Designing a minibinder against a DUF3805 protein from Pedobacter

The surface our binder covers is made of several strands, their flanking loops and one side of a helix, with aromatic side chains set among polar and charged ones. It belongs to a DUF3805 domain-containing protein from Pedobacter, and the sequence here may be just one domain. Every structure and every effect on binding is computed, with nothing measured.

The target: MKLFRLNESFTVEIPESWNGEKDNGVVSLYNQKNGVGALQFSFYQTPNVISVSIVEELQDYLEDKYEEVNVKLVNNYAYFNVTDEDETYWRYWLFRKSNDVMFVSYNCEASKKGEEDVIVNGIIKSASQLNY

The starting binder, 87 residues long: NNSDDPNREEILFWISKKQADEYLKELKAMGGVEVLSVEDDEDPNDKNSLEAVISVPKEKAPDVFDKIVDFWTRQAEIVLDDLLKKR

A model of the two together, with the target as the first chain:
Amino acid sequence: MKLFRLNESFTVEIPESWNGEKDNGVVSLYNQKNGVGALQFSFYQTPNVISVSIVEELQDYLEDKYEEVNVKLVNNYAYFNVTDEDETYWRYWLFRKSNDVMFVSYNCEASKKGEEDVIVNGIIKSASQLNY
Amino acid sequence: NNSDDPNREEILFWISKKQADEYLKELKAMGGVEVLSVEDDEDPNDKNSLEAVISVPKEKAPDVFDKIVDFWTRQAEIVLDDLLKKR
């Protein structure tokens, strides 16, 4: 595991075999040689207190895209996963720290579902533990 | 800077430089959205990113957030497609 700084507010641990890339306002983590999906991080900031919970915020977004959305609170992040009509497996997370919001998504072909989940879970666990 | 209005939210976010004109146009079409600034991202490792600050009516902030996340999701699909092609 090695440290990868996503921005000034958030750092994660990634496997040595994974690469990180910042491009077009998005941070992407992936295994270039043997990977099947990509884990991506995006950010916004607001100076005012956000009145809705991270669960409500993620739920509201996903309900525009999917019919049966039930976002869960897992420790300090909101989470949901779904396989869409285009046979893409999606995992979604939402983190909030002070005025910083971090939106995280993972996607891969549905036929590859679960192949990177243990690694991705480890990266997300590090995001939850290192930055709070 | 008009961040004192209790009925408005300021949102700072980062978007693709190449798609910025399209994305900001979509945000302005939502009504009540004001673009306060657009500047190059200060991160030397992302030369294709713009830093945007917008002001939105508080009641529209959830819909604006959903739109911004949609911009990022569009980008995420492109990245995965590119990764698969590199092999």

The binder's first strand pairs with the target's backbone at Q45 and N24. Its second helix runs from target Y61 and Y44, past F103 and W90, toward Y30 and G35, while a binder loop meets target K22 and D23. Substitutions are always in the binder, and each mutant is made from and compared with the current lead, at first the starting design.

(1) With L12H+V79D+L80T, computed binding goes up. In the second helix, T80 keeps the leucine's packing on target G37 and N107, adds A38, and hydrogen-bonds to Q40 and N107. D79 trades packing on target Q40 for a hydrogen bond to N24, while H12 preserves the strand pairing at Q45. Polar side chains plausibly suit this amide-rich patch, though we cannot divide the credit. This mutant becomes the current lead.

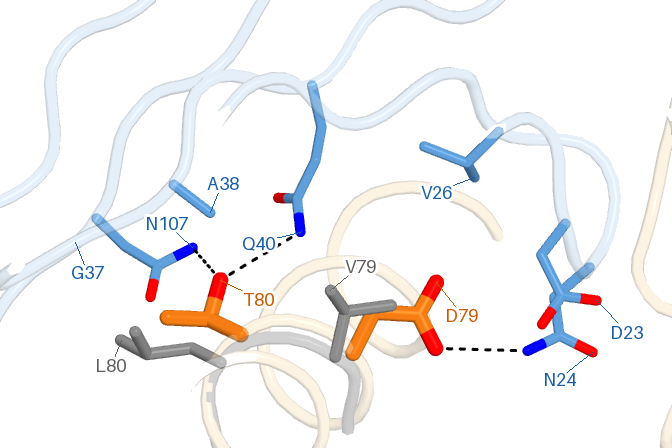
L80T and V79D near target N24, G37, Q40 and N107, with old side chains in gray, new ones in orange and target residues in blue. Dashes in these pictures mark polar contacts in a single prediction; the discussion ignores those that don't recur across predictions.

(2) K86H leaves predicted affinity about the same. The lysine, at the end of the second helix, only grazes target E21, and the histidine makes no lasting contact. There seems to be little to lose here, and we keep K86.

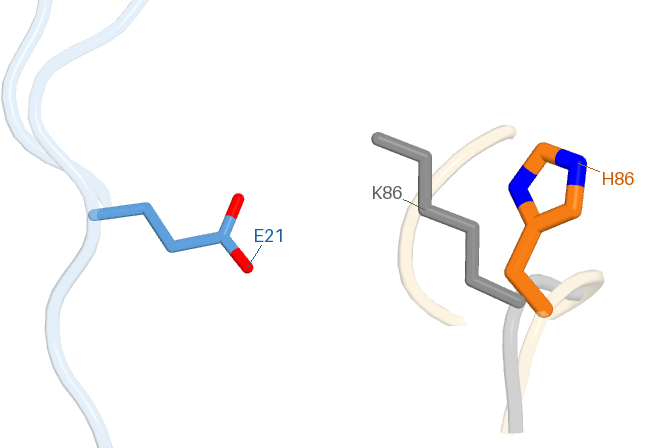
K86H beside target E21.

(3) D46K+W72L is expected to reduce affinity sharply. In the loop, lysine packs on target K22 as the aspartate did, although it brings a like charge. In the helix, W72 lies against target S42, F43, Y44 and F103, and leucine reaches only S42 and Y44. Lost aromatic packing is a likely cause, but the charge reversal may contribute.

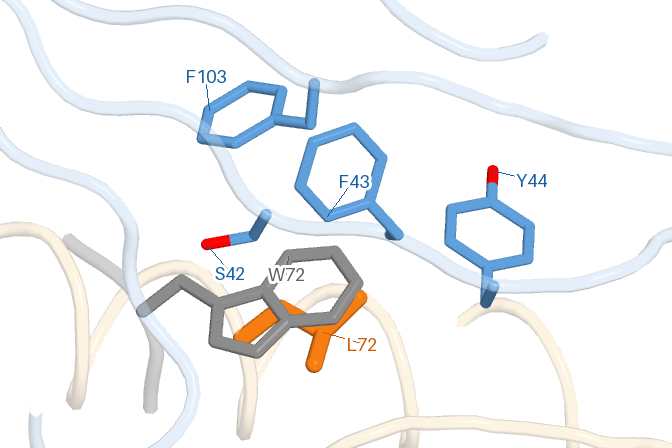
W72L with target S42, F43, Y44 and F103.

(4) Computed binding goes far down for E10H+F65N+A76S. On the first strand, H10 loses the glutamate's backbone hydrogen bond to target T46. In the helix, N65 holds on to target Y44 but leaves Y61, and S76 barely meets Q40, where the alanine packed and made a backbone hydrogen bond. The interface loosens in separate places, so no single substitution can take the blame.

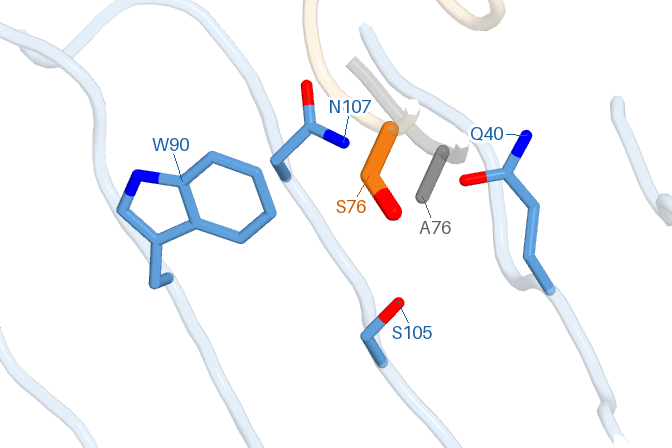
A76S among target Q40, W90, S105 and N107.

(5) W72K+D79V+T80P brings a large decrease in predicted affinity. The binder can no longer be placed reliably, so we have no new contacts to read. These substitutions remove the ring that lies on target F43 and F103, along with the polar groups that bond to N24, Q40 and N107. Proline also lacks a backbone amide hydrogen and may distort the helix.

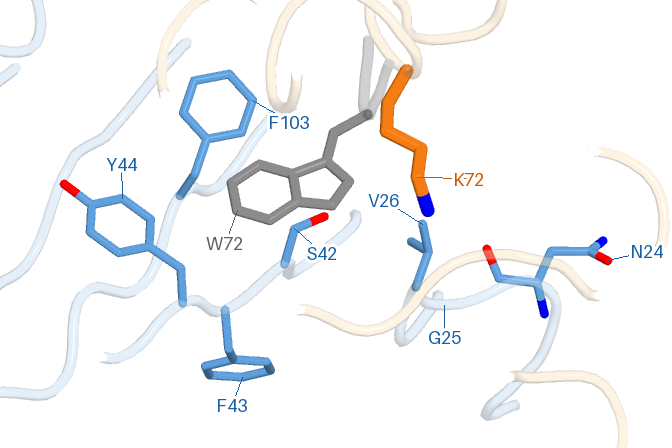
W72K, with the mutant laid onto the earlier design's pose, near target S42, F43, Y44 and F103.

(6) With W72K alone, computed binding goes down. Lysine still lies on target S42 and F103 but loses F43 and Y44, and binder I11 also slips off Y44. A flexible, charged chain is probably a poor replacement for a broad ring here. The loss is smaller than in the previous mutant, suggesting that D79V, T80P or both added damage there.

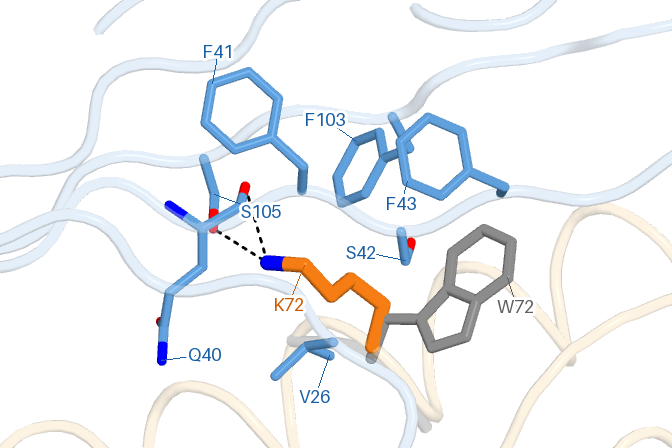
W72K with target S42, F43 and F103.

(7) For S16L+E77V, predicted affinity decreases steeply, and no dependable pose emerges. In the current lead, S16 sits tight against target N24, paired with its backbone, and E77 packs on W90. Leucine may crowd the strand pairing, and valine is a poorer helix former than glutamate, but both explanations are conjecture.

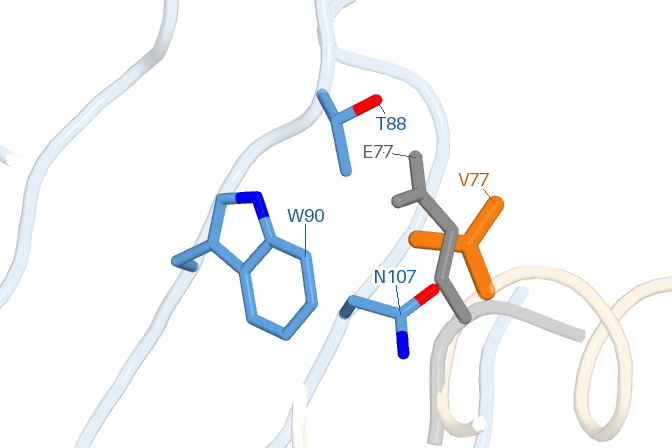
E77V near target T88, W90 and N107.

(8) D46E makes no appreciable difference to computed binding. Either acid packs on target K22, so this loop position appears to have room for an extra methylene with the charge preserved. We stay with aspartate.

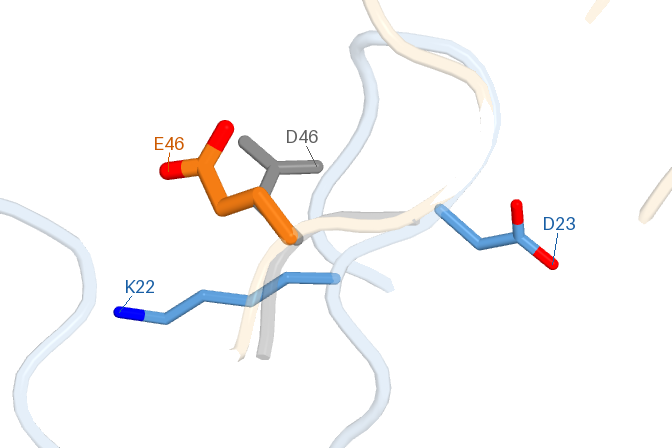
D46E beside target K22 and D23.

(9) Predicted affinity holds steady with D66Q. In the second helix, glutamine keeps the packing on target Y61, removes a like charge near D64 and hydrogen-bonds to the backbone of D60. Meanwhile, binder K47 loses its backbone bonds to target K22 and N24. Gains and losses may cancel, and the substitution is not kept.

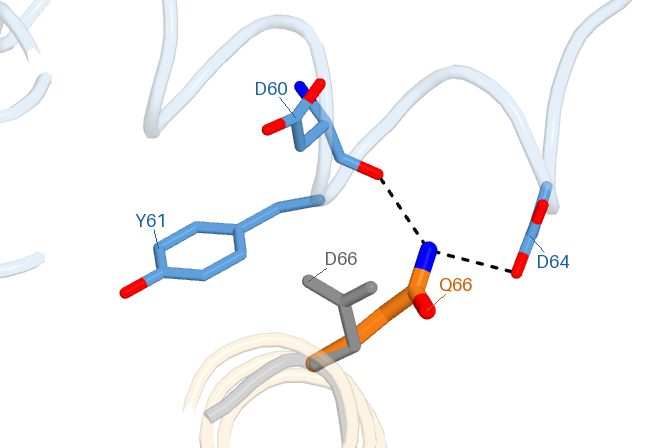
D66Q facing target D60, Y61 and D64.

(10) R87E is expected to leave affinity roughly unchanged. The terminal arginine hydrogen-bonds to the backbone of target N31, Q32 and G35, whereas glutamate finds no stable partner. Contacts at an exposed, probably mobile chain end can apparently be worth little. The current lead stands.

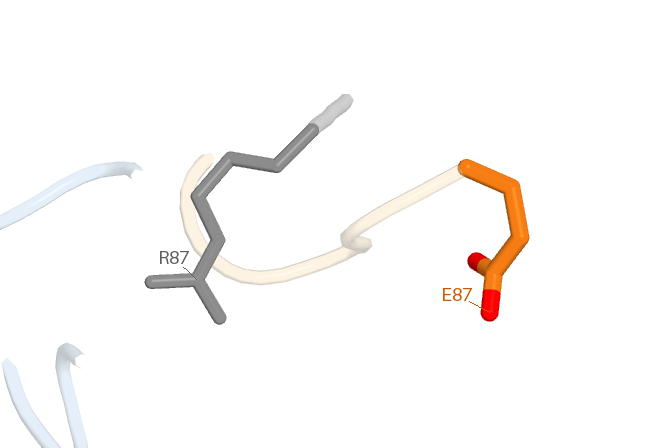
R87E, with the old binder laid onto the new pose and no target residue near enough to draw.

(11) Computed binding goes down with S49Q+E77N. Binder S49, on the third strand, hydrogen-bonds to the backbone of target N24 and G25; the longer glutamine merely packs on G25. Nearby, binder D43 loses its salt bridge to target K22. N77 stays on target W90 and gains a hydrogen bond to N107, so a poorer fit around the target's N24 turn is one possible cause, though neither substitution is tested alone.

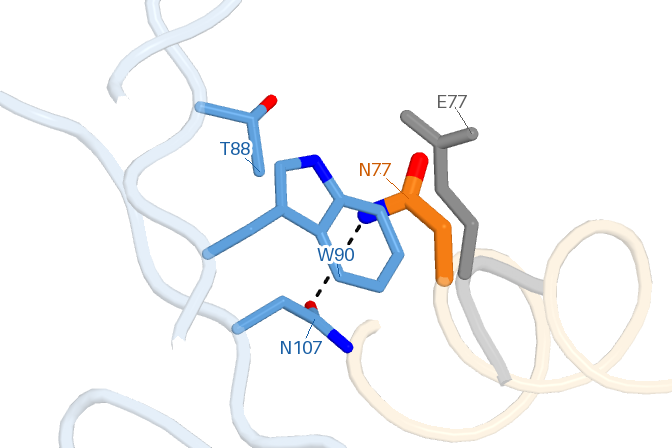
E77N with target T88, W90 and N107.

(12) D43T+F65Y has little effect on predicted affinity. Threonine in the loop gives up the salt bridge to target K22, while tyrosine in the helix packs on target Y44 and Y61 just as phenylalanine does. Unless the effects offset each other, that salt bridge looks dispensable. Neither substitution goes forward.

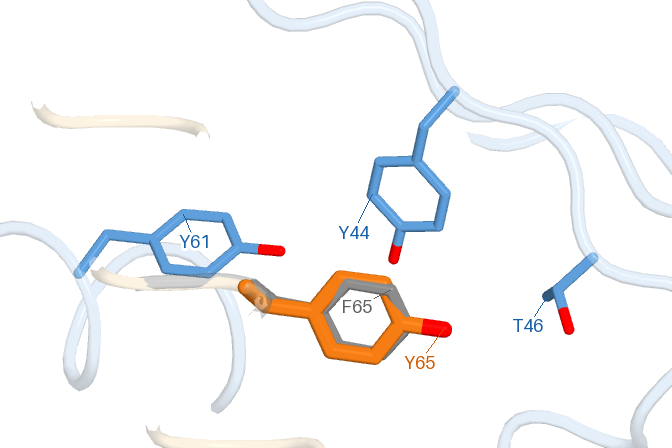
F65Y near target Y44, T46 and Y61.

(13) With W72L+E77H+R87E, predicted affinity decreases markedly. L72 only brushes target S42 and F43 and leaves Y44 and F103. H77 still packs on target W90, and E87 loses the terminal contacts, a loss that was neutral alone. Suspicion falls on W72L, now present in two badly weakened mutants, though E77H is not cleared.

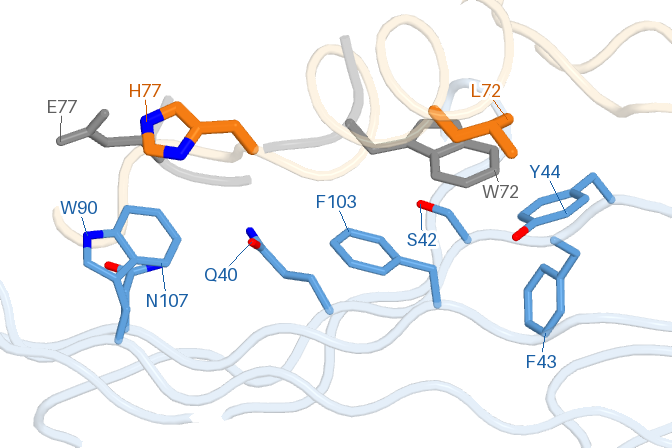
W72L and E77H with target S42, F43, Y44, W90 and F103.

(14) For D66Y+V69F+A76T, computed binding stays about level. Y66 keeps target Y61 and hydrogen-bonds to D64. F69 extends the valine's contacts with target Y61 and F103 to Y44, E57 and L94, and T76 packs on Q40 without the alanine's backbone bond. The helix accommodates the bulk, but binder K47 and S49 lose bonds to target N24, perhaps offsetting any gain. We keep the current lead.

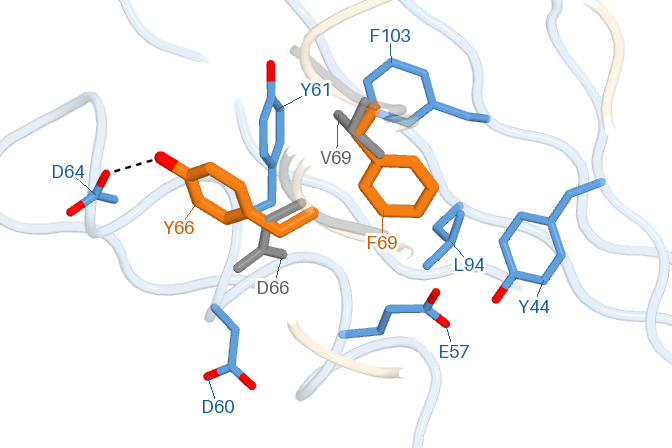
V69F and D66Y among target Y44, E57, Y61, D64, L94 and F103.

(15) H12I is expected to make little difference to affinity. Isoleucine, like histidine, packs on target Q45 and pairs with its backbone. That pairing uses main-chain atoms, which may explain why such different side chains can serve. H12 stays for now.

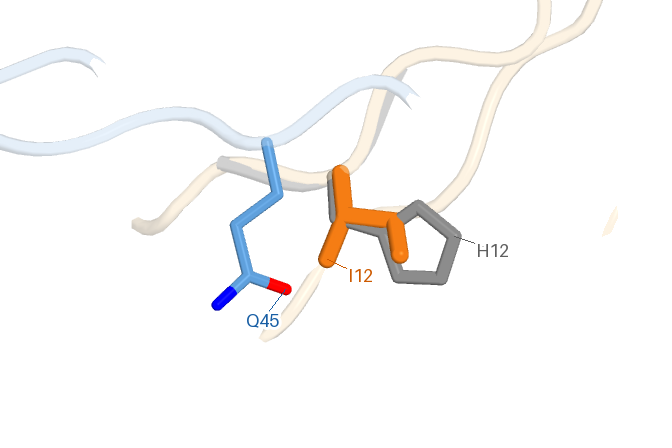
H12I against target Q45.

(16) Predicted affinity is essentially unchanged by H12L+W72N+R87L. L12 maintains the pairing with target Q45, and L87 packs on Q32 and G35 without the arginine's hydrogen bonds. N72 gives up target F43 and F103, but packs on V26 and hydrogen-bonds to S42 and Y44. Those bonds may stand in for the ring, or the other substitutions may mask a cost. The mutant is not carried forward.

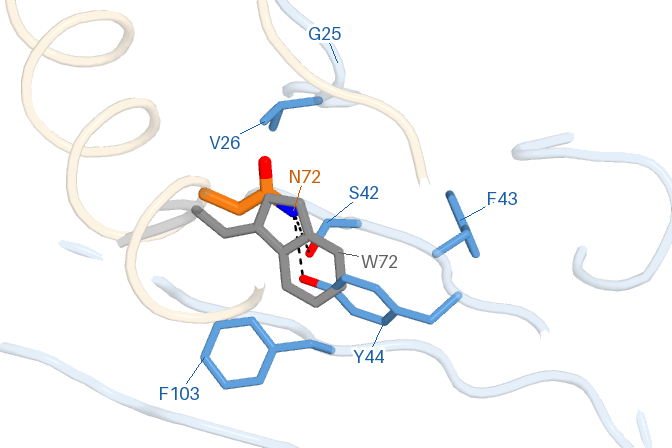
W72N with target V26, S42, F43, Y44 and F103.

(17) E9L+F65L is expected to enhance affinity. At the start of the first strand, L9 drops the glutamate's hydrogen bonds to target T46 and N48 but still packs on N48. L65 keeps target Y44 and lets go of Y61, while binder S16 gains a hydrogen bond to target N24. The contacts do not readily explain the gain; leucines may simply fit better beside the target's partly nonpolar loop after Q45. Both go into the new current lead.

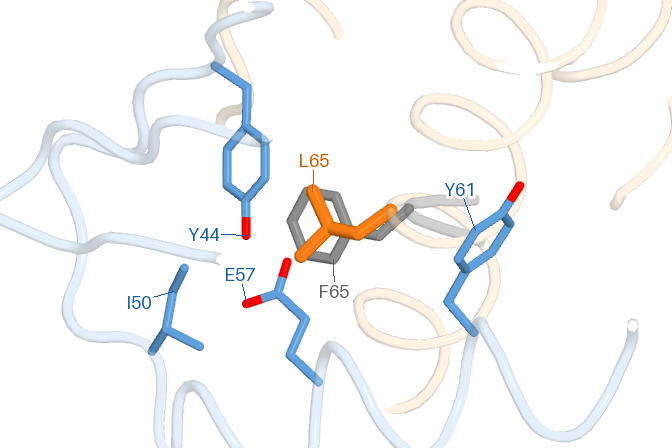
F65L near target Y44, I50, E57 and Y61.

(18) H12L restores the starting residue, and computed binding goes up. Pairing and packing with target Q45 are unchanged. Elsewhere, binder L65 gains target T46, while binder E10 and I11 lose target P47 and Y44. Since isoleucine was neutral on the earlier lead, hydrophobicity alone is an unlikely explanation; leucine's shape may help the strand settle. This gain also hints that L12 masked a cost in mutant 16. We adopt it as the current lead.

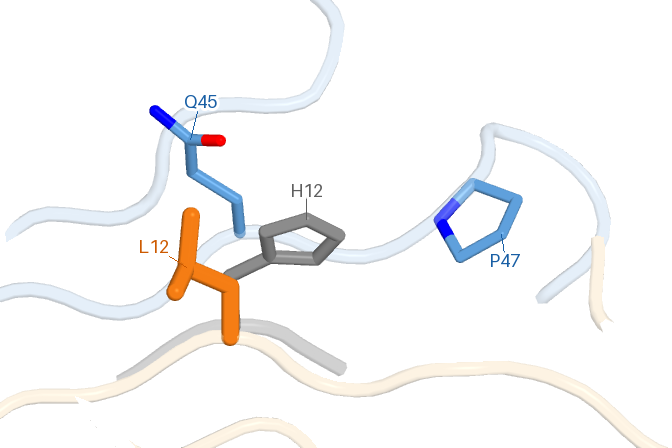
H12L beside target Q45 and P47.

(19) With L12F+T80P, computed binding goes down heavily, and the binder has no trustworthy placement. Phenylalanine brings a larger side chain to the pairing at target Q45. Proline removes the hydroxyl that bonds to target Q40 and N107, and may bend the helix. Both mutants containing T80P lose their pose, which points toward the proline without isolating it.

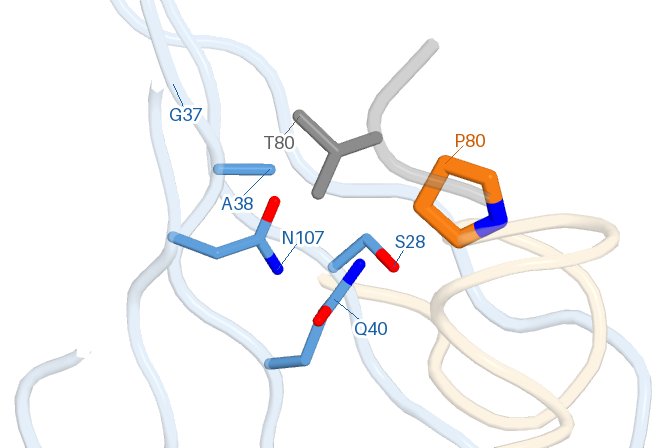
T80P, with the mutant laid onto the earlier design's pose, near target G37, A38, Q40 and N107.

The best design overall is mutant 18, which differs from the start by E9L+F65L+V79D+L80T. Its predicted affinity is far higher, and its interface is modelled with confidence.

The final binder: NNSDDPNRLEILFWISKKQADEYLKELKAMGGVEVLSVEDDEDPNDKNSLEAVISVPKEKAPDVLDKIVDFWTRQAEIDTDDLLKKR

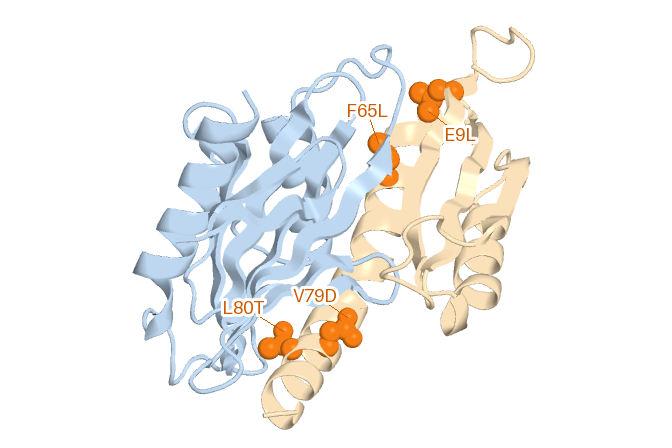
The whole final complex, with the target in pale blue, the binder in pale orange and side chains that differ from the start as orange spheres.

So what does this target want? The predictions favor a binder strand that pairs with the target's backbone at Q45 and N24, with leucine at binder position 12 and the small serine retained at 16. They also favor leucines at 9 and 65, introduced together: in the final model, L9 packs on target P47, V49 and I50, and L65 on Y44 and T46.

Along the binder's helix, tryptophan at 72 is the best-supported choice for covering target S42, F43, Y44 and F103, although hydrogen-bonding asparagine is tolerated in one combination. Alanine at 76 and glutamate at 77 remain against target W90. Position 80 appears to suit a small hydrogen-bonding residue, with threonine engaging target Q40 and N107. D79 arrives with it but has no steady target contact in the final model, so its role is less certain.

The predictions argue against lysine at binder position 72 and, from combined substitutions only, against leucine there and proline at 80. Mutants that replace S16 or S49 with something larger also fare poorly, though each changes E77 too. Binder positions 43, 46, 66, 86 and 87 look more forgiving, and adding contacts or bulk does not by itself increase predicted affinity.